# A nanobody against a mycobacterial nucleotidyltransferase-family protein

The target is a nucleotidyltransferase family protein from Mycobacteriales, possibly one domain of a longer chain. Enzymes of this broad family transfer nucleotide groups onto other molecules. The binder is a nanobody of 116 residues, and both chains are numbered sequentially as shown. Everything below, structures and outcomes alike, was computed and not measured, so each effect is a plausible but untested prediction.

Target sequence: SVRAGLAEADRMRADYAVLHVIDTPDVGPAVVARVLGRAVSSGSGLARAYFGDRPGHPVVIARRHWPALLKRLSGDRGAGDYLRDRPDVENVECGDLAGGQDIDEP

Starting binder sequence: QVQLQESGGGLVQPGGSLRLSCAASGDIRPLYLSGWYRQSPGKQRELVATISSGGITIHVYSVKGRFTISRENAKNAWYLQMNSLKPEDTGVYYCHALTPGIFFSWGQGTQVTVSS

Predicted complex (target, then binder):
Amino acid sequence: SVRAGLAEADRMRADYAVLHVIDTPDVGPAVVARVLGRAVSSGSGLARAYFGDRPGHPVVIARRHWPALLKRLSGDRGAGDYLRDRPDVENVECGDLAGGQDIDEP
Amino acid sequence: QVQLQESGGGLVQPGGSLRLSCAASGDIRPLYLSGWYRQSPGKQRELVATISSGGITIHVYSVKGRFTISRENAKNAWYLQMNSLKPEDTGVYYCHALTPGIFFSWGQGTQVTVSS
Repeated sequence: SVRAGLAEADRMRADYAVLHVIDTPDVGPAVVARVLGRAVSSGSGLARAYFGDRPGHPVVIARRHWPALLKRLSGDRGAGDYLRDRPDVENVECGDLAGGQDIDEP
Repeated sequence: QVQLQESGGGLVQPGGSLRLSCAASGDIRPLYLSGWYRQSPGKQRELVATISSGGITIHVYSVKGRFTISRENAKNAWYLQMNSLKPEDTGVYYCHALTPGIFFSWGQGTQVTVSS
């Protein structure tokens, strides 16, 4: 769960949480690297993958957001709900990486 | 905890080369991504290059063709070969690791200065 993952990340003193569905064939290391890089370079420390107009995974969340995120989690609600409608989330287009592995960022 | 240690930074003239090394120690889990970020003065930290556990390399456009990332799995070490260095490559270079799950770590950084 997101709560358990954040608790582990906190014990390990991580600076970012990368919430990822590893068994999805459309999400490989290039997607993860792009989204993480955008989160690291952003002022907000928040990024998520988009595939066209569809939000997806990974979701990257800097440590400073974890207390607020944990307050908002309830039952079935996940990190995606926390990020919805926030104006400061980097929405990272990854449709060009479906089936491919190379990043050629402009 | 995973501990990361960078080495290989220094002062070099434009057009020169450096090779950065990162050694991982401590609670080493299999790494999903391992690579390099950098921070130039007055800028945010940015991705430079990373390599997956399967050997897939990812370089940002500004360094593609000049920098090459490699990994030595048996030693939990990875390297950044930097050729044709430019003054804009100046900054602190941090190695990074992402383990399976959500754990992300940084090293302490090594200074690279490209100056005549």

## The site and the starting interface

The site is formed by two target helices, the strand between them and a loop near the end of the chain. Glu8, Ala9 and Met12 lie on the first helix, Tyr16 to Val18 on the strand, and Pro29 to Ser41 on the second helix. Much of this surface is nonpolar, with acidic residues around it.

In the starting model, the binder's CDR1 and CDR2 sat over the beginning of the second helix, while CDR3 ran along the strand. The binder's framework residues Tyr37, Gln44 and Arg45 covered the far end of that helix, and Trp106 hydrogen-bonded to the target's Asp15.

## CDR1 over the second helix: Leu33

Trial 1 was Leu33Gly. Scored against the running best, here the starting design, the variant was predicted to bind far worse. Leu33 had rested against the target's Val32 and Ala33. With glycine there, the model no longer placed the binder with confidence. Glycine has no side chain to cover this nonpolar patch, which probably explains the loss. The starting design stayed the running best.

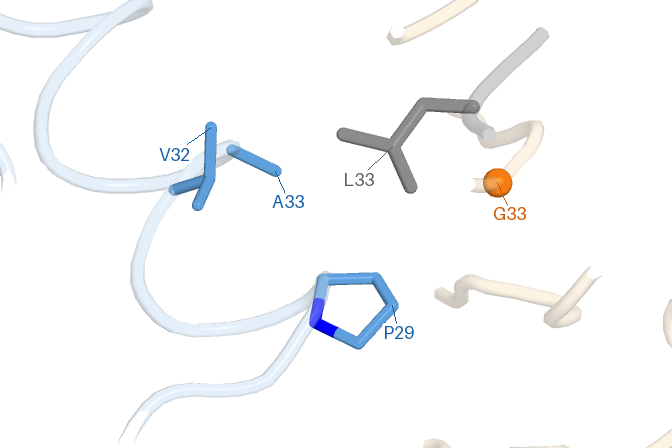
Leu33Gly, with the old side chain in gray, the new residue in orange and the target's Pro29, Val32 and Ala33 in blue. Dashes in these pictures mark polar contacts in a single prediction; the description keeps to bonds found in a majority of the models.

## CDR3 along the strand: position 102

Trial 2 introduced Ile102Leu into the binder, and the predicted affinity was improved. Ile102 had touched the target's Gly5, Ala9, Ala17, Val18 and Leu19. Leu102 instead contacted Val18 and His20, and its backbone hydrogen-bonded to the backbone of Val18. Elsewhere, the binder's Phe103 lost its contact with Met12. The new backbone pairing may have outweighed the lost contacts. Ile102Leu was carried forward.

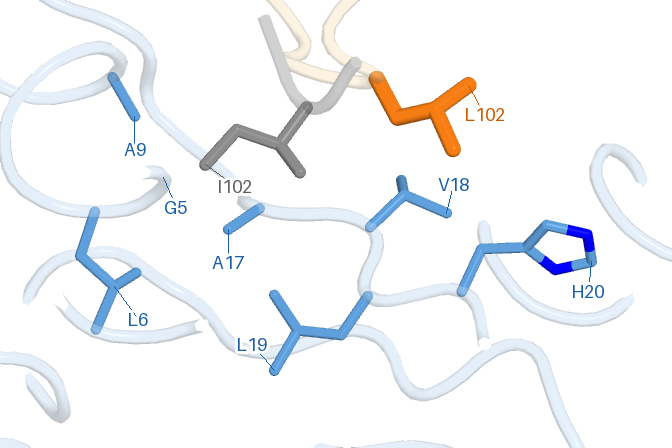
Ile102Leu beside the target's Ala9, Ala17, Val18, Leu19 and His20.

## CDR2 near Pro29 and the C-terminal loop

Trial 3 was Ser52Phe. Honestly, the mutant looked like a large step backward in the predictions. Ser52 had sat against the target's Pro29, but the phenylalanine variant gave no dependable binding pose. A bulky ring was probably too large for a place that held a small side chain. The running best was unchanged.

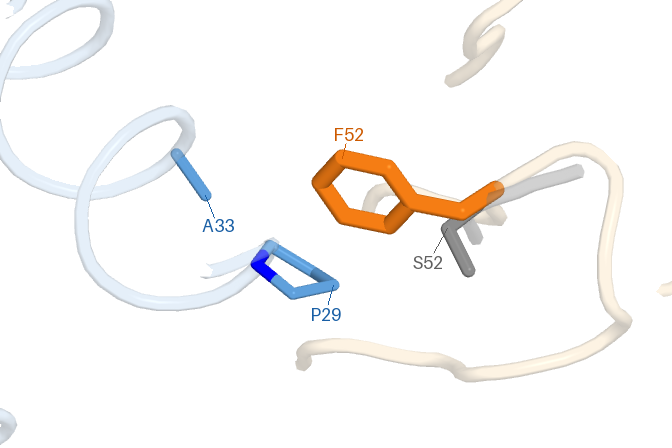
Ser52Phe near the target's Pro29 and Ala33.

Trial 4 tried Ser52Thr at the same position. Had it gone ahead, the running best would have remained the better predicted binder. Thr52 kept the contact with the target's Pro29, so the contacts alone don't explain the decline. Threonine is only slightly larger than serine, yet the result again fits a position with little room for added bulk. Ser52 was retained.

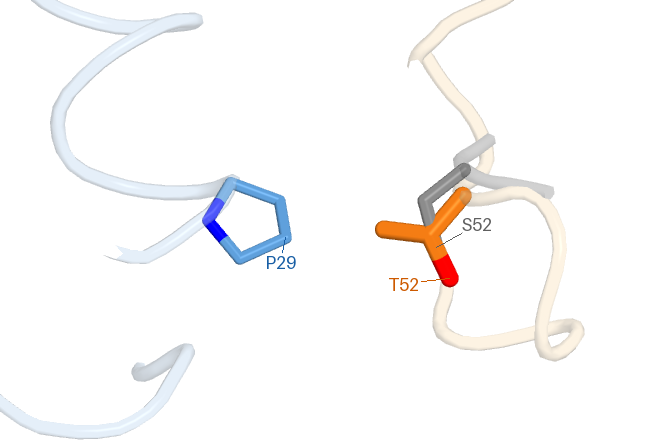
Ser52Thr beside the target's Pro29.

Trial 5 was Ile58Arg, which looked like a severe binder downgrade when checked in silico. Ile58 had packed against the target's Ala30, and with arginine the model lost its confident placement. A long, charged side chain is a poor substitute for a nonpolar one against alanine, which is the likely reason. Ile58 stayed.

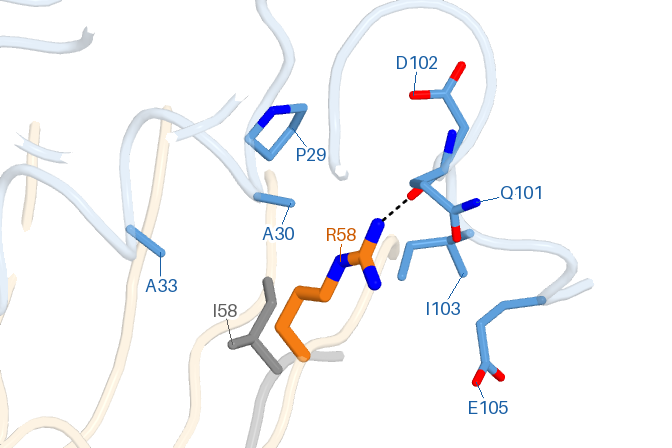
Ile58Arg with the target's Pro29, Ala30, Ala33 and Asp102 among the residues drawn.

Trial 6 was Thr57Leu, and its binding was judged worse than that of the running best, again as a prediction. Thr57 had only grazed the target's Asp102, and Leu57 made no lasting contact at all. Meanwhile, the binder's Leu102 gained a contact with Leu19 and its Phe103 one with Met12. These contacts don't account for the decline. Thr57 was kept.

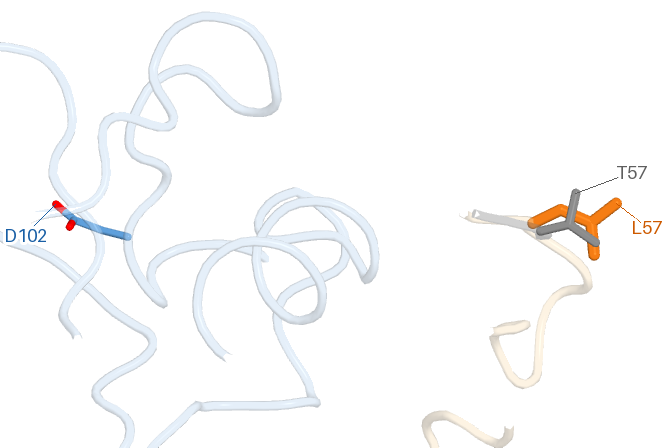
Thr57Leu near the target's Asp102.

## CDR1 over the second helix: Tyr32

Trial 7 introduced Tyr32Ile, and the predicted affinity was compromised. Tyr32 had covered the target's Pro29 and Val32, whereas Ile32 held neither. The binder's Arg45 also lost its backbone hydrogen bond to Ser41, and Trp106 its contact with Val40. New contacts from the binder's Gln1 to Arg13 and from its Asp27 to Met12 did not make up for this. Isoleucine is smaller and lacks an aromatic ring, so it probably covered the patch less well. Tyr32 remained.

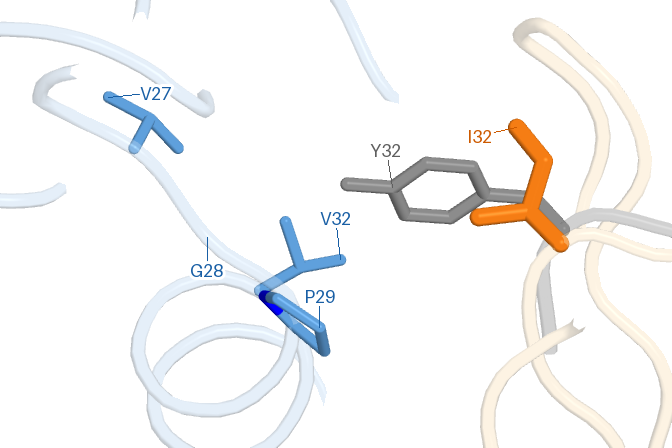
Tyr32Ile beside the target's Val27, Gly28, Pro29 and Val32.

## The CDR3 tip and its flanks

Trial 8 was Phe104Thr. Honestly, the mutant looked like a large improvement in predicted binding. Phe104 had packed on the target's Tyr16 and Leu36 while its backbone hydrogen-bonded to the backbones of Asp15 and Tyr16. Thr104 kept the packing and the backbone pairing with Tyr16, and its side chain added hydrogen bonds to Asp15 and to the backbones of Asp15 and Tyr16. The binder's Gln1 and Phe103 also came to touch Met12, and Leu98 reached Leu36, although Leu33 lost Val32. A small hydroxyl-bearing side chain can form hydrogen bonds that phenylalanine's cannot, which probably helped. Phe104Thr joined Ile102Leu in the running best.

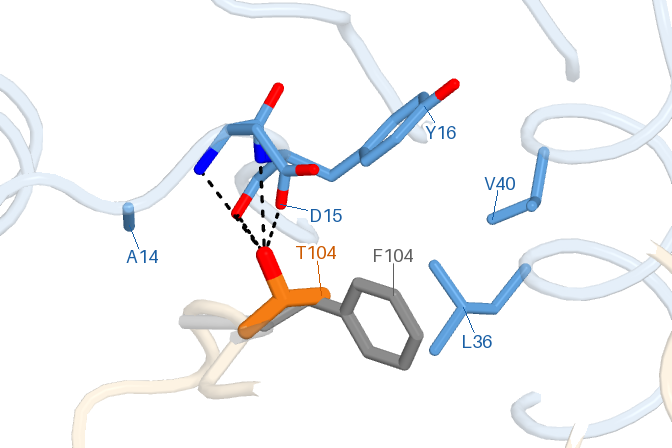
Phe104Thr with the target's Asp15, Tyr16, Leu36 and Val40.

Trial 9 was Leu102Trp. Had it gone ahead, the running best would have been roughly matched as a predicted binder. Trp102 reproduced Leu102's contacts with the target's Val18 and His20, including the backbone hydrogen bond to Val18. The binder's Leu98 lost its contact with Leu36. The preserved local contacts fit the even result, and this position seems able to take a larger nonpolar side chain. With no clear gain, Leu102 was kept.

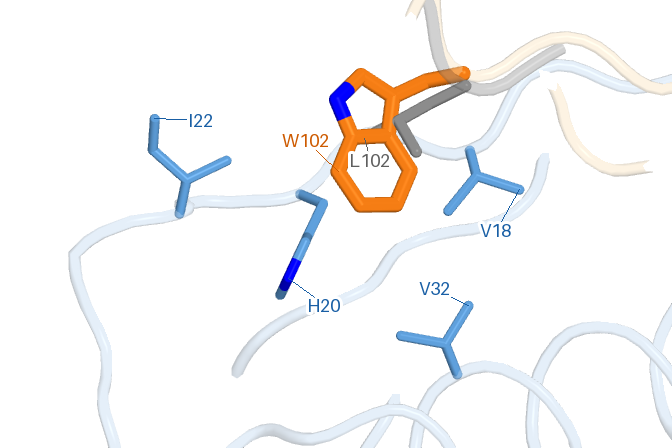
Leu102Trp beside the target's Val18, His20, Ile22 and Val32.

Trial 10 was Phe103Gly, which looked like a drastic binder downgrade when checked in silico. Phe103 had packed against the target's Glu8, Ala9, Met12 and Ala14. Glycine left the model without a trustworthy pose, probably because nothing remained to fill this mostly nonpolar area. Phe103 stayed in place.

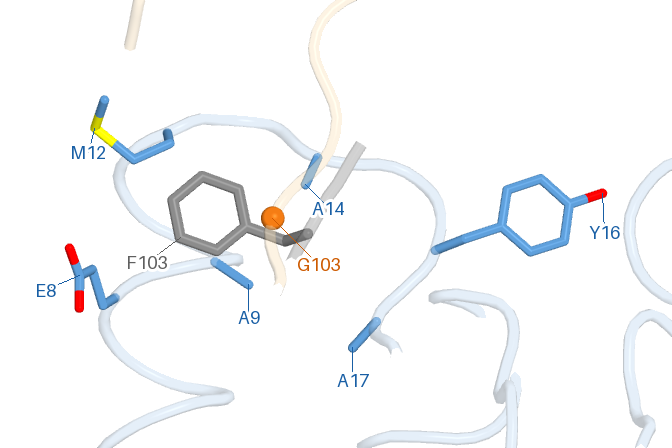
Phe103Gly laid onto the earlier design's pose, with the target's Glu8, Ala9, Met12 and Ala14 among the residues drawn.

Trial 11 was Thr104Asp, and its predicted binding was judged far worse than that of the running best. Thr104 had been hydrogen-bonded to the target's Asp15 and Tyr16, but the aspartate variant had no reliable placement. Putting a negative charge next to the target's own Asp15 would be expected to cause repulsion. Thr104 was retained.

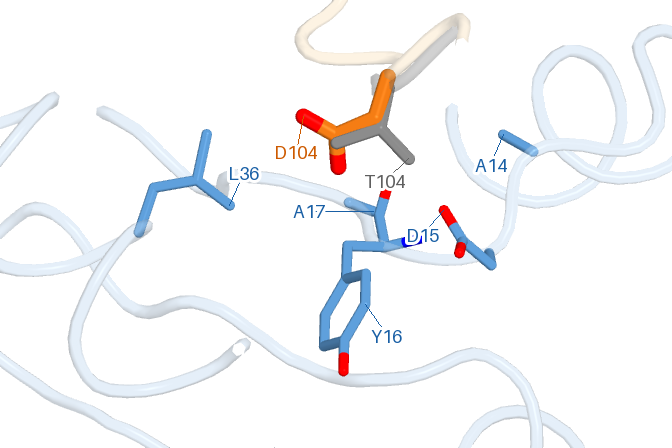
Thr104Asp laid onto the earlier design's pose, near the target's Asp15, Tyr16 and Leu36.

Trial 12 introduced Leu98Phe, and the predicted affinity was severely compromised. Leu98 had touched the target's Val18 and Leu36, while Phe98 touched Val18 and Val32. Some contacts appeared, including a salt bridge from the binder's Arg29 to Glu8. Others went: Thr104 lost its hydrogen bond to Asp15 and its packing on Tyr16, and Gln1 lost Met12. The larger ring may have disturbed the neighboring CDR3 contacts. Leu98 was kept.

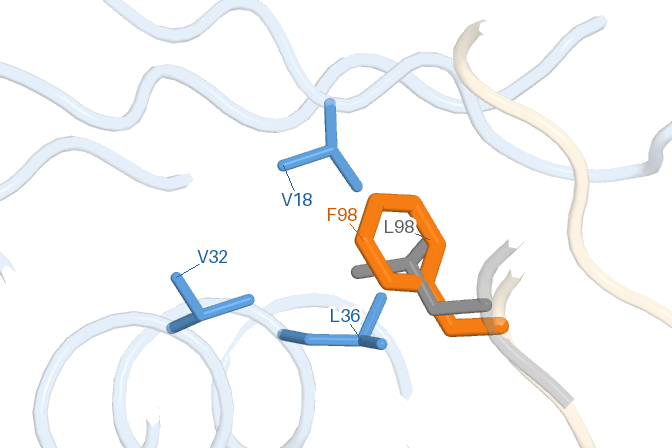
Leu98Phe beside the target's Val18, Val32 and Leu36.

Trial 13 was Thr104Glu. Honestly, the mutant looked like a major step backward in the predictions. The hydrogen bonds and packing of Thr104 were replaced by a model with no settled pose. As with aspartate, an acidic side chain near the target's Asp15 is the likely problem. Thr104 remained.

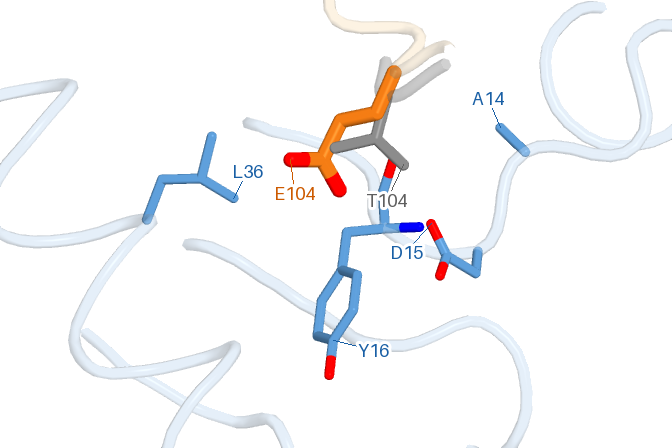
Thr104Glu laid onto the earlier design's pose, near the target's Ala14, Asp15, Tyr16 and Leu36.

Trial 14 was Phe103His. Had it gone ahead, the running best would have remained by far the better predicted binder. His103 lost all four of Phe103's contacts and only brushed the target's Tyr16. The binder's Thr104 also lost its hydrogen bond to Asp15, and Trp106 its packing there. Histidine is aromatic but smaller and more polar, so it probably suited this region less well. Phe103 was kept.

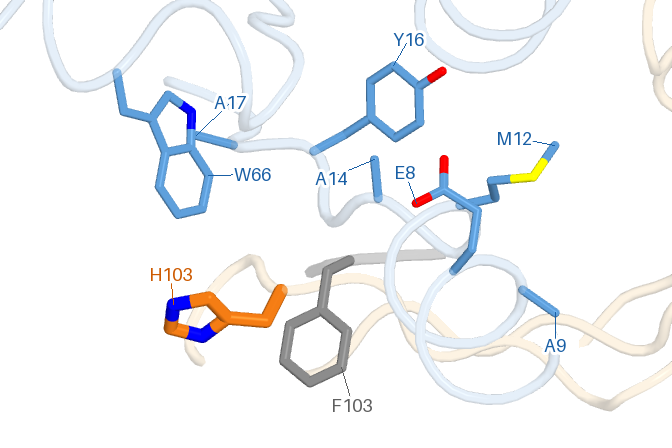
Phe103His with the target's Glu8, Ala9, Met12, Ala14 and Tyr16 among the residues drawn.

## CDR1 revisited: Leu33 and Tyr32

Trial 15 was Leu33Phe, which looked like a binder downgrade when checked in silico. Leu33 had been touching the target's Ala33, and Phe33 reached Pro29 and Val32 as well. However, the binder's Phe103 lost Glu8 and Met12 while gaining Ala17. The bulkier ring may have improved its own contacts at the expense of Phe103's. Leu33 stayed.

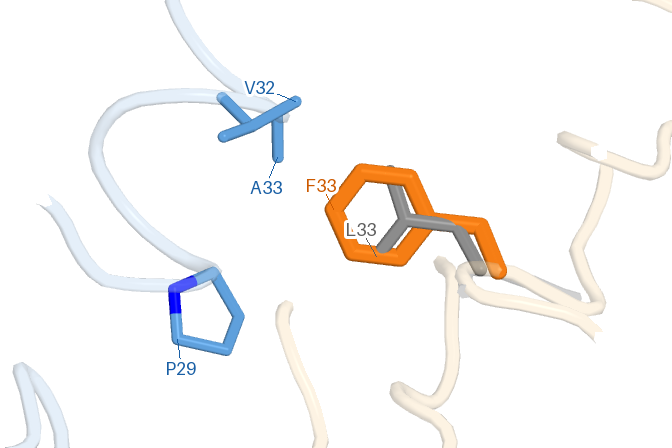
Leu33Phe beside the target's Pro29, Val32 and Ala33.

Trial 16 was Tyr32Trp, and its predicted binding was judged far worse than that of the running best. Trp32 still touched the target's Val32 but lost Pro29. The binder's Leu98 also lost Leu36, and Thr104 its hydrogen bond to Asp15. Tryptophan is larger than tyrosine and perhaps fitted this spot poorly. Tyr32 was retained.

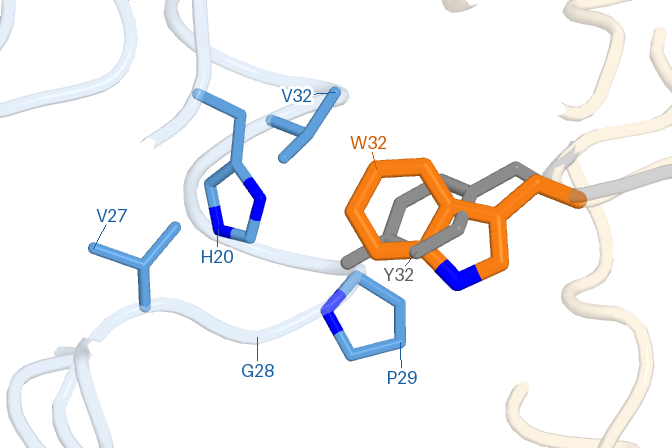
Tyr32Trp near the target's His20, Val27, Gly28, Pro29 and Val32.

## CDR2 revisited: Thr57 and Ile56

Trial 17 introduced Thr57Pro, and the predicted affinity was conserved. Neither residue held a lasting contact with the target, which fits the small effect. The binder's Lys64 gained a salt bridge to Asp104 and its Tyr61 a contact with Pro106, without a clear overall benefit. Thr57 was kept.

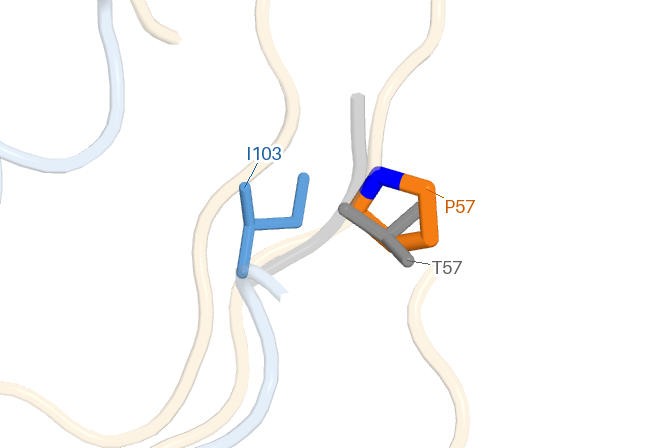
Thr57Pro near the target's Ile103.

Trial 18 was Ile56Pro. Honestly, the mutant looked like a wash in the predictions. Ile56 had packed on the target's Pro29, while Pro56 only skimmed Asp102 and Glu105. A new contact between the binder's Lys64 and Asp104 may have offset that loss. Ile56 was kept.

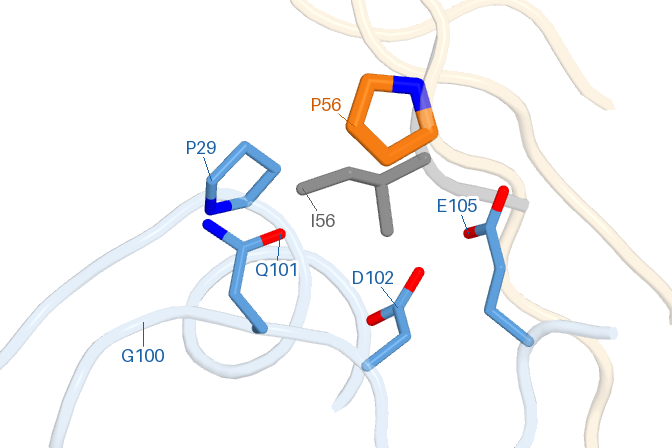
Ile56Pro with the target's Pro29, Gln101, Asp102 and Glu105 among the residues drawn.

## The best design

The best design carried two mutations, Ile102Leu/Phe104Thr, and was predicted to bind far better than the starting one. Its modelled interface was confident.

Final binder sequence: QVQLQESGGGLVQPGGSLRLSCAASGDIRPLYLSGWYRQSPGKQRELVATISSGGITIHVYSVKGRFTISRENAKNAWYLQMNSLKPEDTGVYYCHALTPGLFTSWGQGTQVTVSS

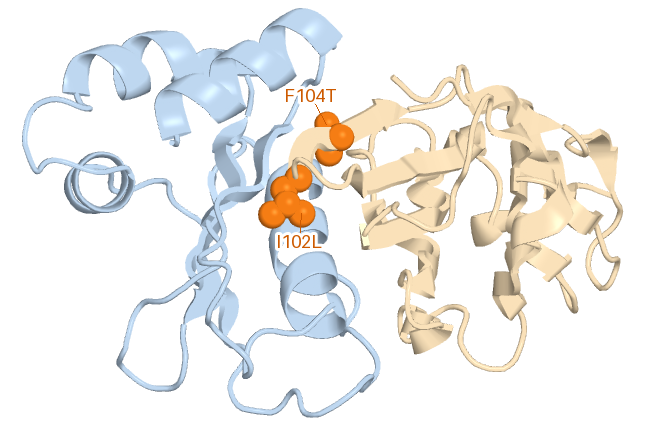
The whole final complex, with the target in pale blue, the binder in pale orange and the side chains that differ from the start as orange spheres.

## What this target wants from a binder

The predictions favored a CDR3 that pairs with the target's strand and presents different chemistry at neighboring positions. Position 104 did best with a small, neutral, hydrogen-bonding threonine beside the target's Asp15 and Tyr16; both acidic replacements were strongly disfavored. Position 103 needed a large nonpolar aromatic side chain against Glu8, Ala9, Met12 and Ala14, since glycine and histidine both fared far worse. Position 102 favored leucine over isoleucine and accepted tryptophan about equally well, while position 98 favored leucine over phenylalanine.

Over the second helix, the predictions favored tyrosine at 32 and leucine at 33, with both smaller and larger replacements doing worse. In CDR2, they favored a small serine at 52 and a nonpolar isoleucine, not arginine, at 58. Position 56 tolerated proline, as did position 57, though leucine at 57 was disfavored for reasons the contacts leave open.

The main things to avoid, on these predictions, are acidic side chains near Asp15, gaps where Leu33 or Phe103 sits, and extra bulk at Ser52. The binder's Glu46 also lies close to the target's Glu105, a pairing of like charges that no trial tested.